Nanobody substitutions against NEDD8

The target is the ubiquitin-like protein NEDD8: MLIKVKTLTGKEIEIDIEPTDKVERIKERVEEKEGIPPQQQRLIYSGKQMNDEKTAADYKIQGGSVLHLVLALRGGGGGGLAR

Starting nanobody, numbered sequentially along its chain: QVQLVESGGGLVQAGGSLRLSCAASGFSSSGYDMAWFRRAPGKEREFVAAISWDGDTTFYTDSVKGRFTISRDHAKNTVSLQMNSLRPEDTAVYYCAAFGVVEEGGLLIPIIYWGQGTRVTVSA

The predicted pose of the binder on its target:
Amino acid sequence: MLIKVKTLTGKEIEIDIEPTDKVERIKERVEEKEGIPPQQQRLIYSGKQMNDEKTAADYKIQGGSVLHLVLALRGGGGGGLAR
Amino acid sequence: QVQLVESGGGLVQAGGSLRLSCAASGFSSSGYDMAWFRRAPGKEREFVAAISWDGDTTFYTDSVKGRFTISRDHAKNTVSLQMNSLRPEDTAVYYCAAFGVVEEGGLLIPIIYWGQGTRVTVSA
């Protein structure tokens, strides 16, 4: 299924994934296009941060779903105004 | 109003050095991961370097490792990029960016602020 990732620059890229693919695999696909290693990526879908060990199906991702890429240095480093 | 302003770009010969600076205003950058991107002529914006909100973690794209150093000064609300051993392929407009997430109504909302860019030209 084709999904979209809104990249760091705001550009949307398309990634072909399977429902059984882990989030870490999605991050590897993003790395191929953006050059950011998976450990430095934070993916947000429907307002929730995605866990590397879960699958696309675990988050109910479907064709045409849009994920948001944010930098996440050292796990919690994708700070906000509150940090 | 939130603003990121880059400075320090210019013309330099290959092998030379430049130091870019990014001043944040209208918000405290200490809650944000900070990064530099660049856009070479005829290409899309690409990631260069990032530094964590607390300054403890840095990350660099492979082509600049060992030559570029990102740093931040929380007291001055700035982030800097020291560029050494410059090559013609480093020629680009360099952009500062702040990456954060806010919680609103129990949902995480990504926030990204961009600067206007500073031009770096490296002559052969």

Every structure and every verdict on binding here comes from computation, not measurement.

1. The prediction for G31S+P110G is a probably worse binder than the starting design, which remains the incumbent. Binder Gly31 in CDR1 only grazes the target's C-terminal tail, while Pro110 in CDR3 rests against target His68 and Val70. The mutant has no reliable pose. Glycine removes the proline ring and loosens the loop, a plausible cost, though the pair does not separate the two substitutions.

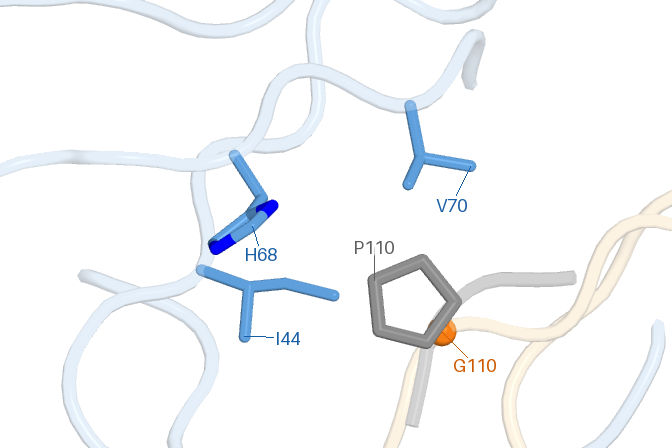
P110G is shown with the old side chain in gray, the new residue in orange, and target Ile44, His68 and Val70 in blue. These views use one predicted model apiece and draw its polar contacts as dashes; a bond that most other predictions lack is treated as absent in the text.

2. Under A35T+I112L, interaction with the target is predicted to be disfavoured. Binder Ala35 in CDR1 lightly brushes target Leu71, and Ile112 in CDR3 does the same to target Leu8. The mutant cannot be placed with confidence. Both substitutions alter side-chain shape near hydrophobic residues, but such faint contacts do little to explain the loss.

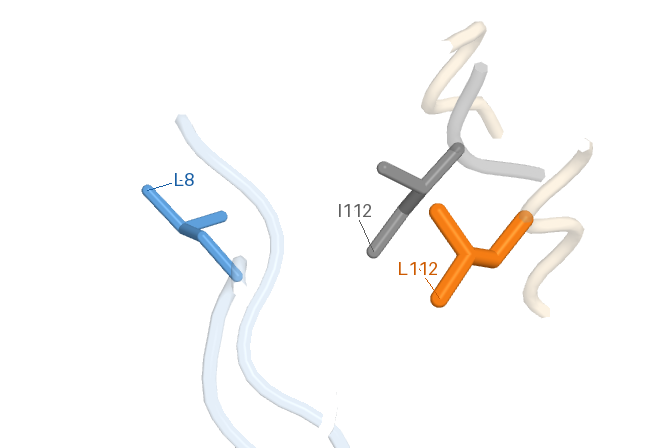
I112L is shown beside target Leu8.

3. As long as S52D+L108S is included, the binder is expected to underperform the incumbent. Binder Ser52 in CDR2 lies against target Leu73, and Leu108 in CDR3 shares a main-chain hydrogen bond with target Gly47. No dependable pose emerges. Serine could keep that bond in principle, so the likelier costs are a charge beside the target's leucine, the loss of a hydrophobic side chain at 108, or both.

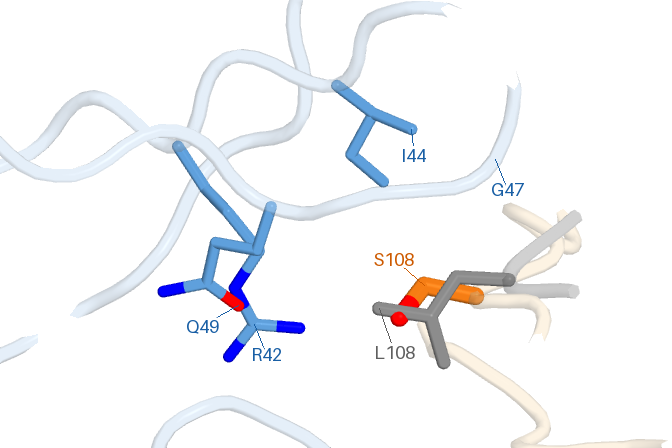
L108S is shown with target Arg42, Ile44, Gly47 and Gln49.

4. A50R+P110L is modelled as probably a worse binder. Binder Ala50 in CDR2 contacts target Leu73, and Pro110 sits on target His68 and Val70; the mutant's placement is uncertain. Arginine may be too long and polar for the alanine's space, while leucine keeps hydrophobic character but gives up proline's backbone constraint. Either could be responsible.

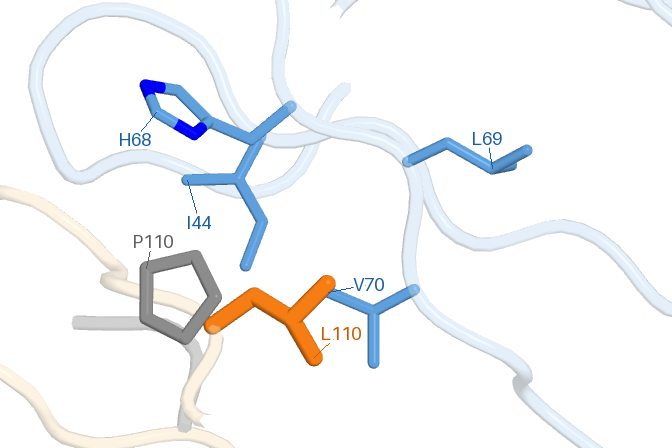
P110L is laid onto the earlier design's pose, with target Ile44, His68, Leu69 and Val70.

5. With D56R, predicted interaction with the target is essentially unaffected, and the incumbent stays. Binder Asp56 in CDR2 forms a salt bridge with target Arg74, whereas Arg56 finds no lasting partner. Since even reversing the charge makes little difference, that bridge probably contributes little, as is common for ion pairs exposed to water.

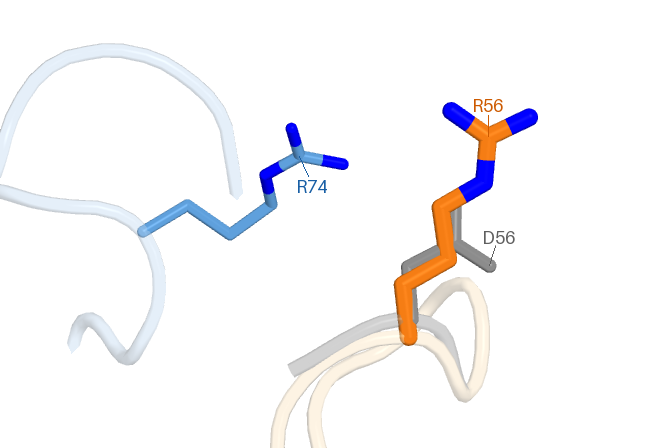
D56R is shown near target Arg74.

6. With F99Y included, the binder is predicted to outbind the incumbent, and it takes over. Binder Phe99 in CDR3 contacts target Leu8. Tyr99 keeps that contact, extends to target Val70 and Leu71, and hydrogen-bonds to the Leu71 backbone. The hydroxyl seems to anchor the ring without sacrificing its hydrophobic fit. Elsewhere, binder Phe47 gains target Leu71 and binder Ile112 settles against Leu8. The framework loses its Phe37 contact with target Leu8, its Arg45 contact with target Thr9 and its Glu44 salt bridge to target Lys11, apparently an affordable trade.

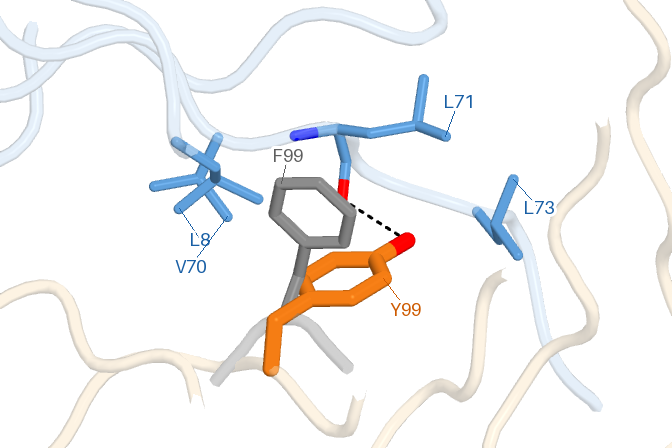
F99Y is shown among target Leu8, Val70, Leu71 and Leu73.

7. The computed verdict on V101N+V102Y is a probably far worse binder. In the incumbent's CDR3, Val101 nestles against target Arg42, Ile44 and Val70, and Val102 touches target Arg83. The mutant yields no trustworthy pose. Asparagine would put a polar amide on a largely hydrophobic strand surface, and tyrosine may crowd the tail, but their shares of the loss are unknown.

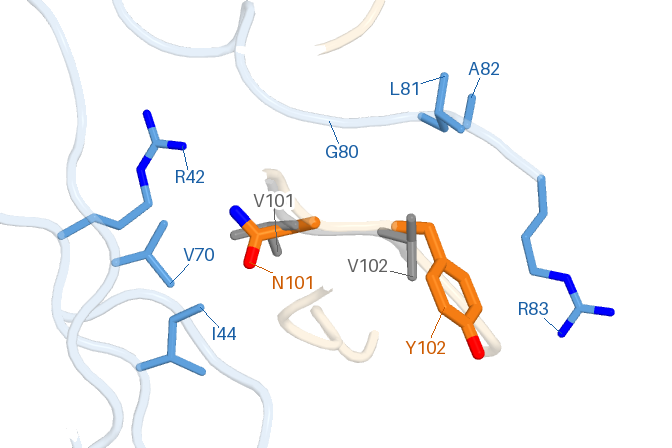
V101N+V102Y is shown with target Arg42, Ile44, Val70 and Gly80 through Arg83.

8. Under D56A+Y99R, modelled interaction is strongly disfavoured. Binder Asp56 has no stable target contact in this incumbent, whereas Tyr99 engages target Leu8, Val70 and Leu71. The mutant's contacts cannot be assigned reliably. Suspicion falls mainly on Y99R, which replaces an aromatic ring with a charge among hydrophobic side chains, although it is not tested alone.

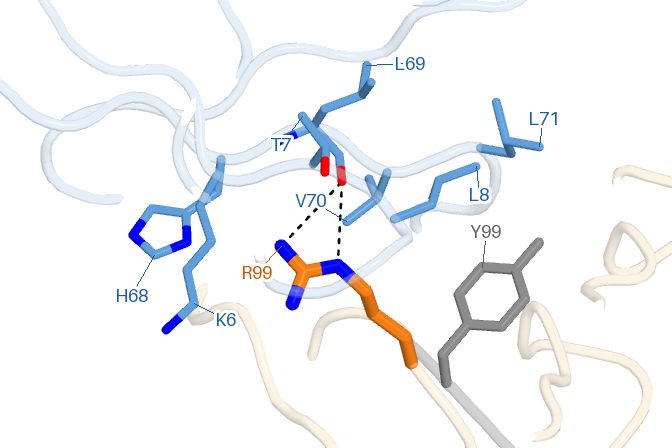
Y99R is shown with target Lys6 through Leu8 and His68 through Leu71.

9. As long as it carries V101E, the binder is expected to fall behind the incumbent. Binder Val101 covers target Arg42, Ile44 and Val70, and with glutamate there the complex has no convincing pose. Pairing with Arg42 might look attractive, but burying a carboxylate against Ile44 and Val70 probably costs more than it returns. This single substitution shows that position 101 matters by itself.

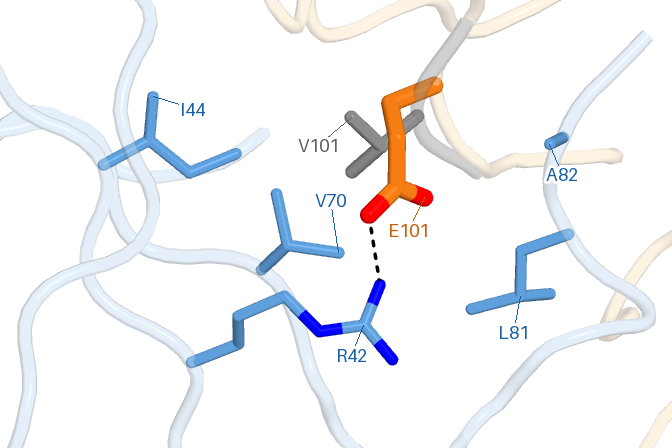
V101E is shown with target Arg42, Ile44, Val70, Leu81 and Ala82.

10. D56T is computed to be probably a neutral change and is not kept. Neither aspartate nor threonine at this CDR2 position holds a steady contact. Binder Trp53 picks up target Gly76 and binder Phe59 picks up target Gln40, while binder Pro110 loses target Ile44. These shifts appear to be minor or to cancel, and position 56 again looks permissive.

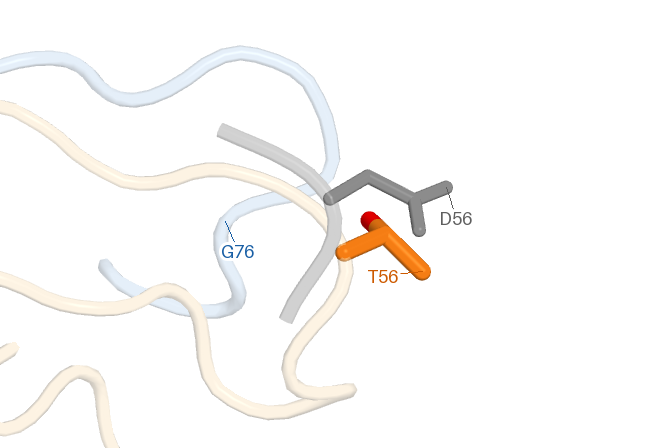
D56T is shown near target Gly76.

11. Under G31S+T57S, interaction is predicted to be favoured, and this mutant becomes the incumbent. Binder Ser31, like the glycine before it, only skims the target's tail. In CDR2, Ser57 retains threonine's contacts with target Leu73 and Arg74 and adds a hydrogen bond to the Arg74 backbone, while binder Pro110 loses target Ile44. Dropping the methyl group may let the hydroxyl orient better, though a contribution from Ser31 cannot be excluded.

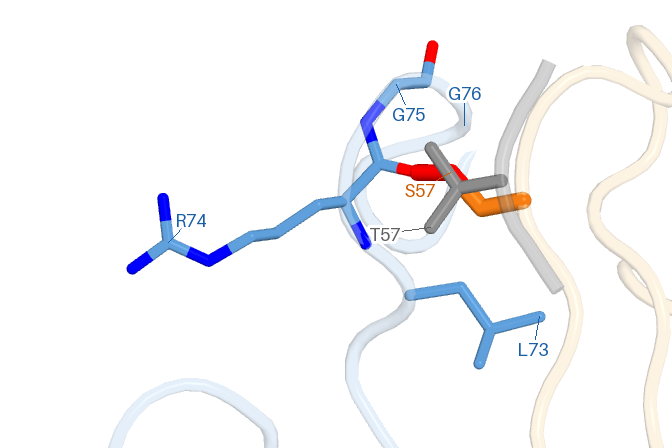
T57S is shown beside target Leu73, Arg74, Gly75 and Gly76.

12. With Y32Q+D33E+W53G included, the binder is expected to outbind the incumbent by a wide margin, and all three substitutions carry forward. In CDR1, Gln32 keeps tyrosine's contact with target Leu81 and adds a hydrogen bond to the backbone of target Gly80. Binder Asp33 scarcely reaches the target, but Glu33 lies against target Ala72 and Leu73 and bonds to the Leu73 backbone. In CDR2, Trp53 only grazes target Gly79, and Gly53 makes no lasting contact. Binder Tyr113 also gains Leu81. Flexible polar side chains seem well suited to the tail's exposed backbone, and removing tryptophan may make room, but the credit belongs to the set.

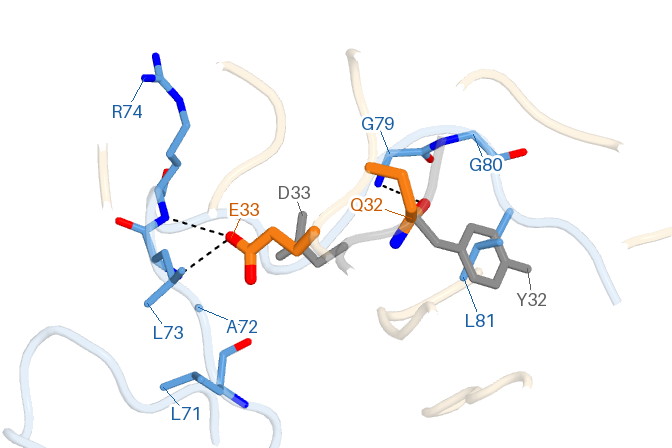
Y32Q+D33E is shown with target Leu71 through Arg74 and Gly79 through Leu81.

13. The prediction for Q32Y+S57V is a probably worse binder. Restoring tyrosine at binder position 32 removes both the bond to target Gly80 and the contact with target Leu81. Binder Ser57, which by now only brushes target Leu73, becomes a valine that presses on Leu73 and Arg74. The pose shifts: binder Phe59 gains Leu73, but binder Phe27, Val102 and Tyr113 all lose Leu81. The added packing apparently fails to repay a looser hold on the end of the tail.

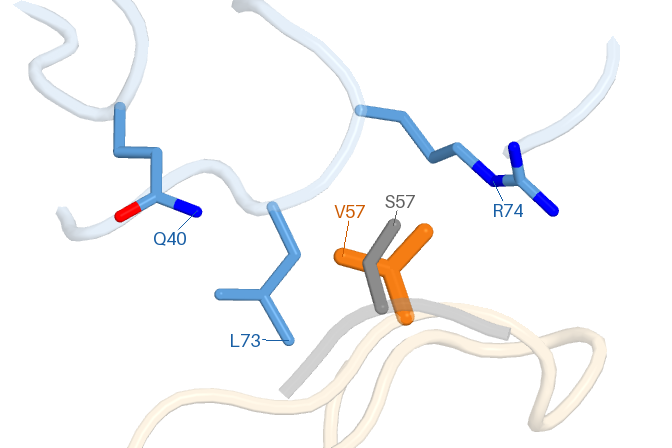
S57V is shown with target Gln40, Leu73 and Arg74.

14. Under V101D+I109D, computed interaction is heavily disfavoured. In CDR3, Val101 sits on target Arg42, Ile44 and Val70, while Ile109 hardly meets target Arg83. No reliable pose is found, despite an arginine near each position. The result fits the other polar replacements of Val101, although the second aspartate may add to the damage.

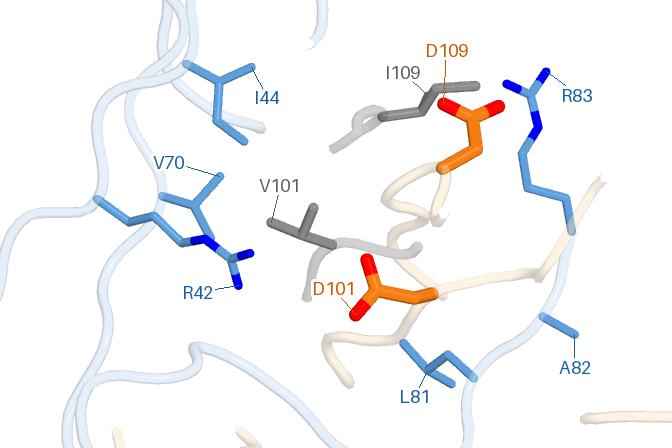
V101D+I109D is laid onto the earlier design's pose, with target Arg42, Ile44, Val70 and Leu81 through Arg83.

15. With L107H in place, the binder is predicted to track the incumbent closely, so leucine stays. Both leucine and histidine at this CDR3 position lean on target Gly47. A loop glycine offers no side chain to fit around, which may be why two such different residues serve about equally.

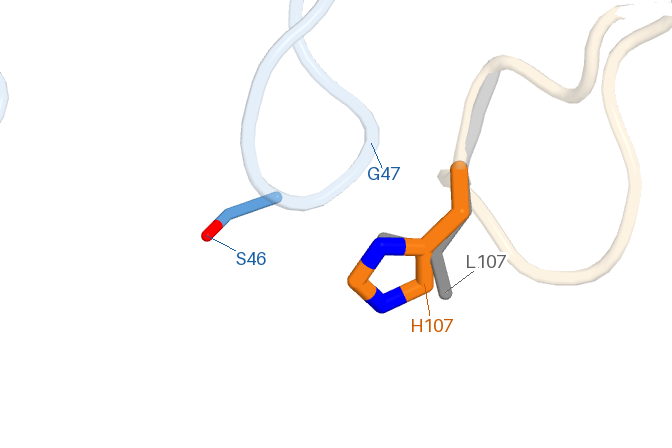
L107H is shown beside target Ser46 and Gly47.

16. E33T+F59A is modelled as probably a much worse binder. Binder Glu33 holds target Ala72 and Leu73, and Phe59 in CDR2 spans target Ile36, Pro37 and Leu71. The mutant cannot be positioned with confidence. Threonine may be too short to reach the tail's backbone, and alanine removes a broad hydrophobic face; neither effect is isolated.

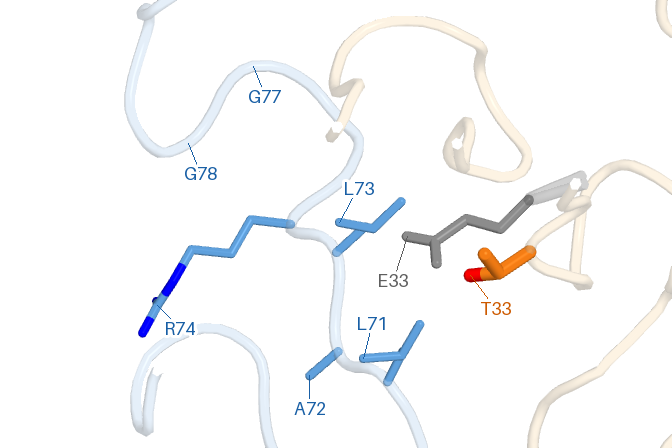
E33T is shown with target Leu71 through Arg74, Gly77 and Gly78.

17. Under A98W+G100L, interaction is expected to be sharply disfavoured. Both small CDR3 residues lightly touch target Leu81, and Gly100 also brushes target Val70. Enlarging them leaves no credible pose. They flank binder Tyr99, so added bulk may distort the loop or displace the tail. A faint contact need not mean there is space to fill.

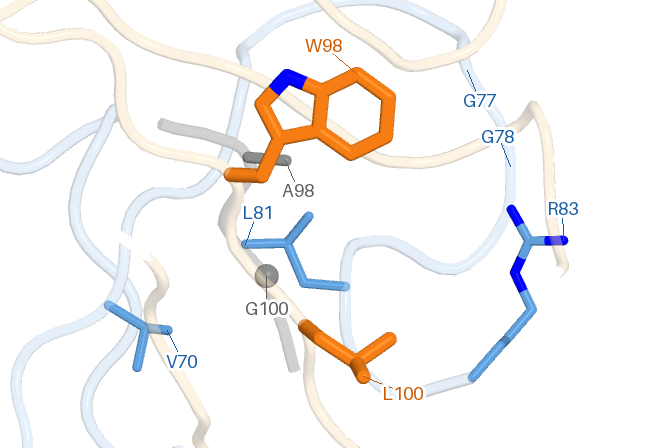
A98W+G100L is shown with target Val70, Gly77, Gly78, Leu81 and Arg83.

18. As long as E33R is the only change, the binder is predicted to stay level with the incumbent, which is retained. Binder Arg33 gives up glutamate's packing against target Leu73 but still touches Ala72, and it hydrogen-bonds to the backbones of target Ala72, Leu73 and Arg83. Binder Gln32 gains bonds to the backbones of target Leu81 and Ala82, and binder Val2 meets Leu81 as Val102 leaves it. The new positive charge lies close to target Arg42, which may offset the gains. Reach and hydrogen bonding seem to matter more here than the sign of the charge.

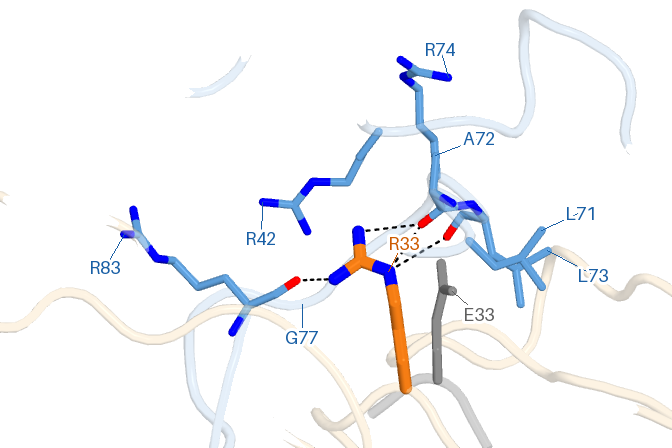
E33R is shown with target Arg42, Leu71 through Arg74, Gly77 and Arg83.

The best design overall is mutant 12, which carries G31S+Y32Q+D33E+W53G+T57S+F99Y. Its interface is modelled with confidence, and it is predicted to bind far better than the start.

Final sequence: QVQLVESGGGLVQAGGSLRLSCAASGFSSSSQEMAWFRRAPGKEREFVAAISGDGDSTFYTDSVKGRFTISRDHAKNTVSLQMNSLRPEDTAVYYCAAYGVVEEGGLLIPIIYWGQGTRVTVSA

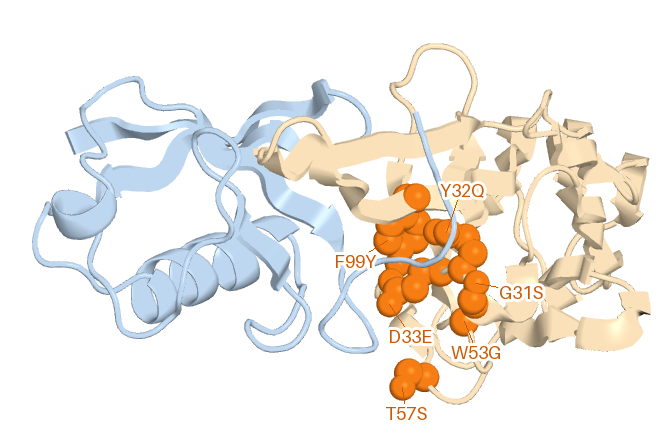
The whole final complex is shown with the target in pale blue, the binder in pale orange and the side chains that differ from the start as orange spheres.

The predictions favour a hydrophobic CDR3 over target Leu8, Ile44, His68 and Val70. Binder position 99 prefers tyrosine to phenylalanine, the only gain traced to a single substitution, although its hydrogen bond is not evident in the final model. Position 101 favours nonpolar valine. Paired substitutions also argue, less directly, for keeping binder Leu108 and Pro110, and the ring of Phe59 against target Ile36, Pro37 and Leu71.

Along the target's tail, the models favour polar side chains that reach backbone atoms: glutamine at binder position 32 and glutamate or arginine at 33, with binder Phe27 and Tyr113 around target Leu81. Binder positions 56 and 107 tolerate the single substitutions tried but offer no gain. The predictions discourage charge at 99 and charged or polar residues at 101, even with a target arginine nearby. On the evidence of pairs, they also discourage bulk at 98 and 100 and charge at 50 or 52.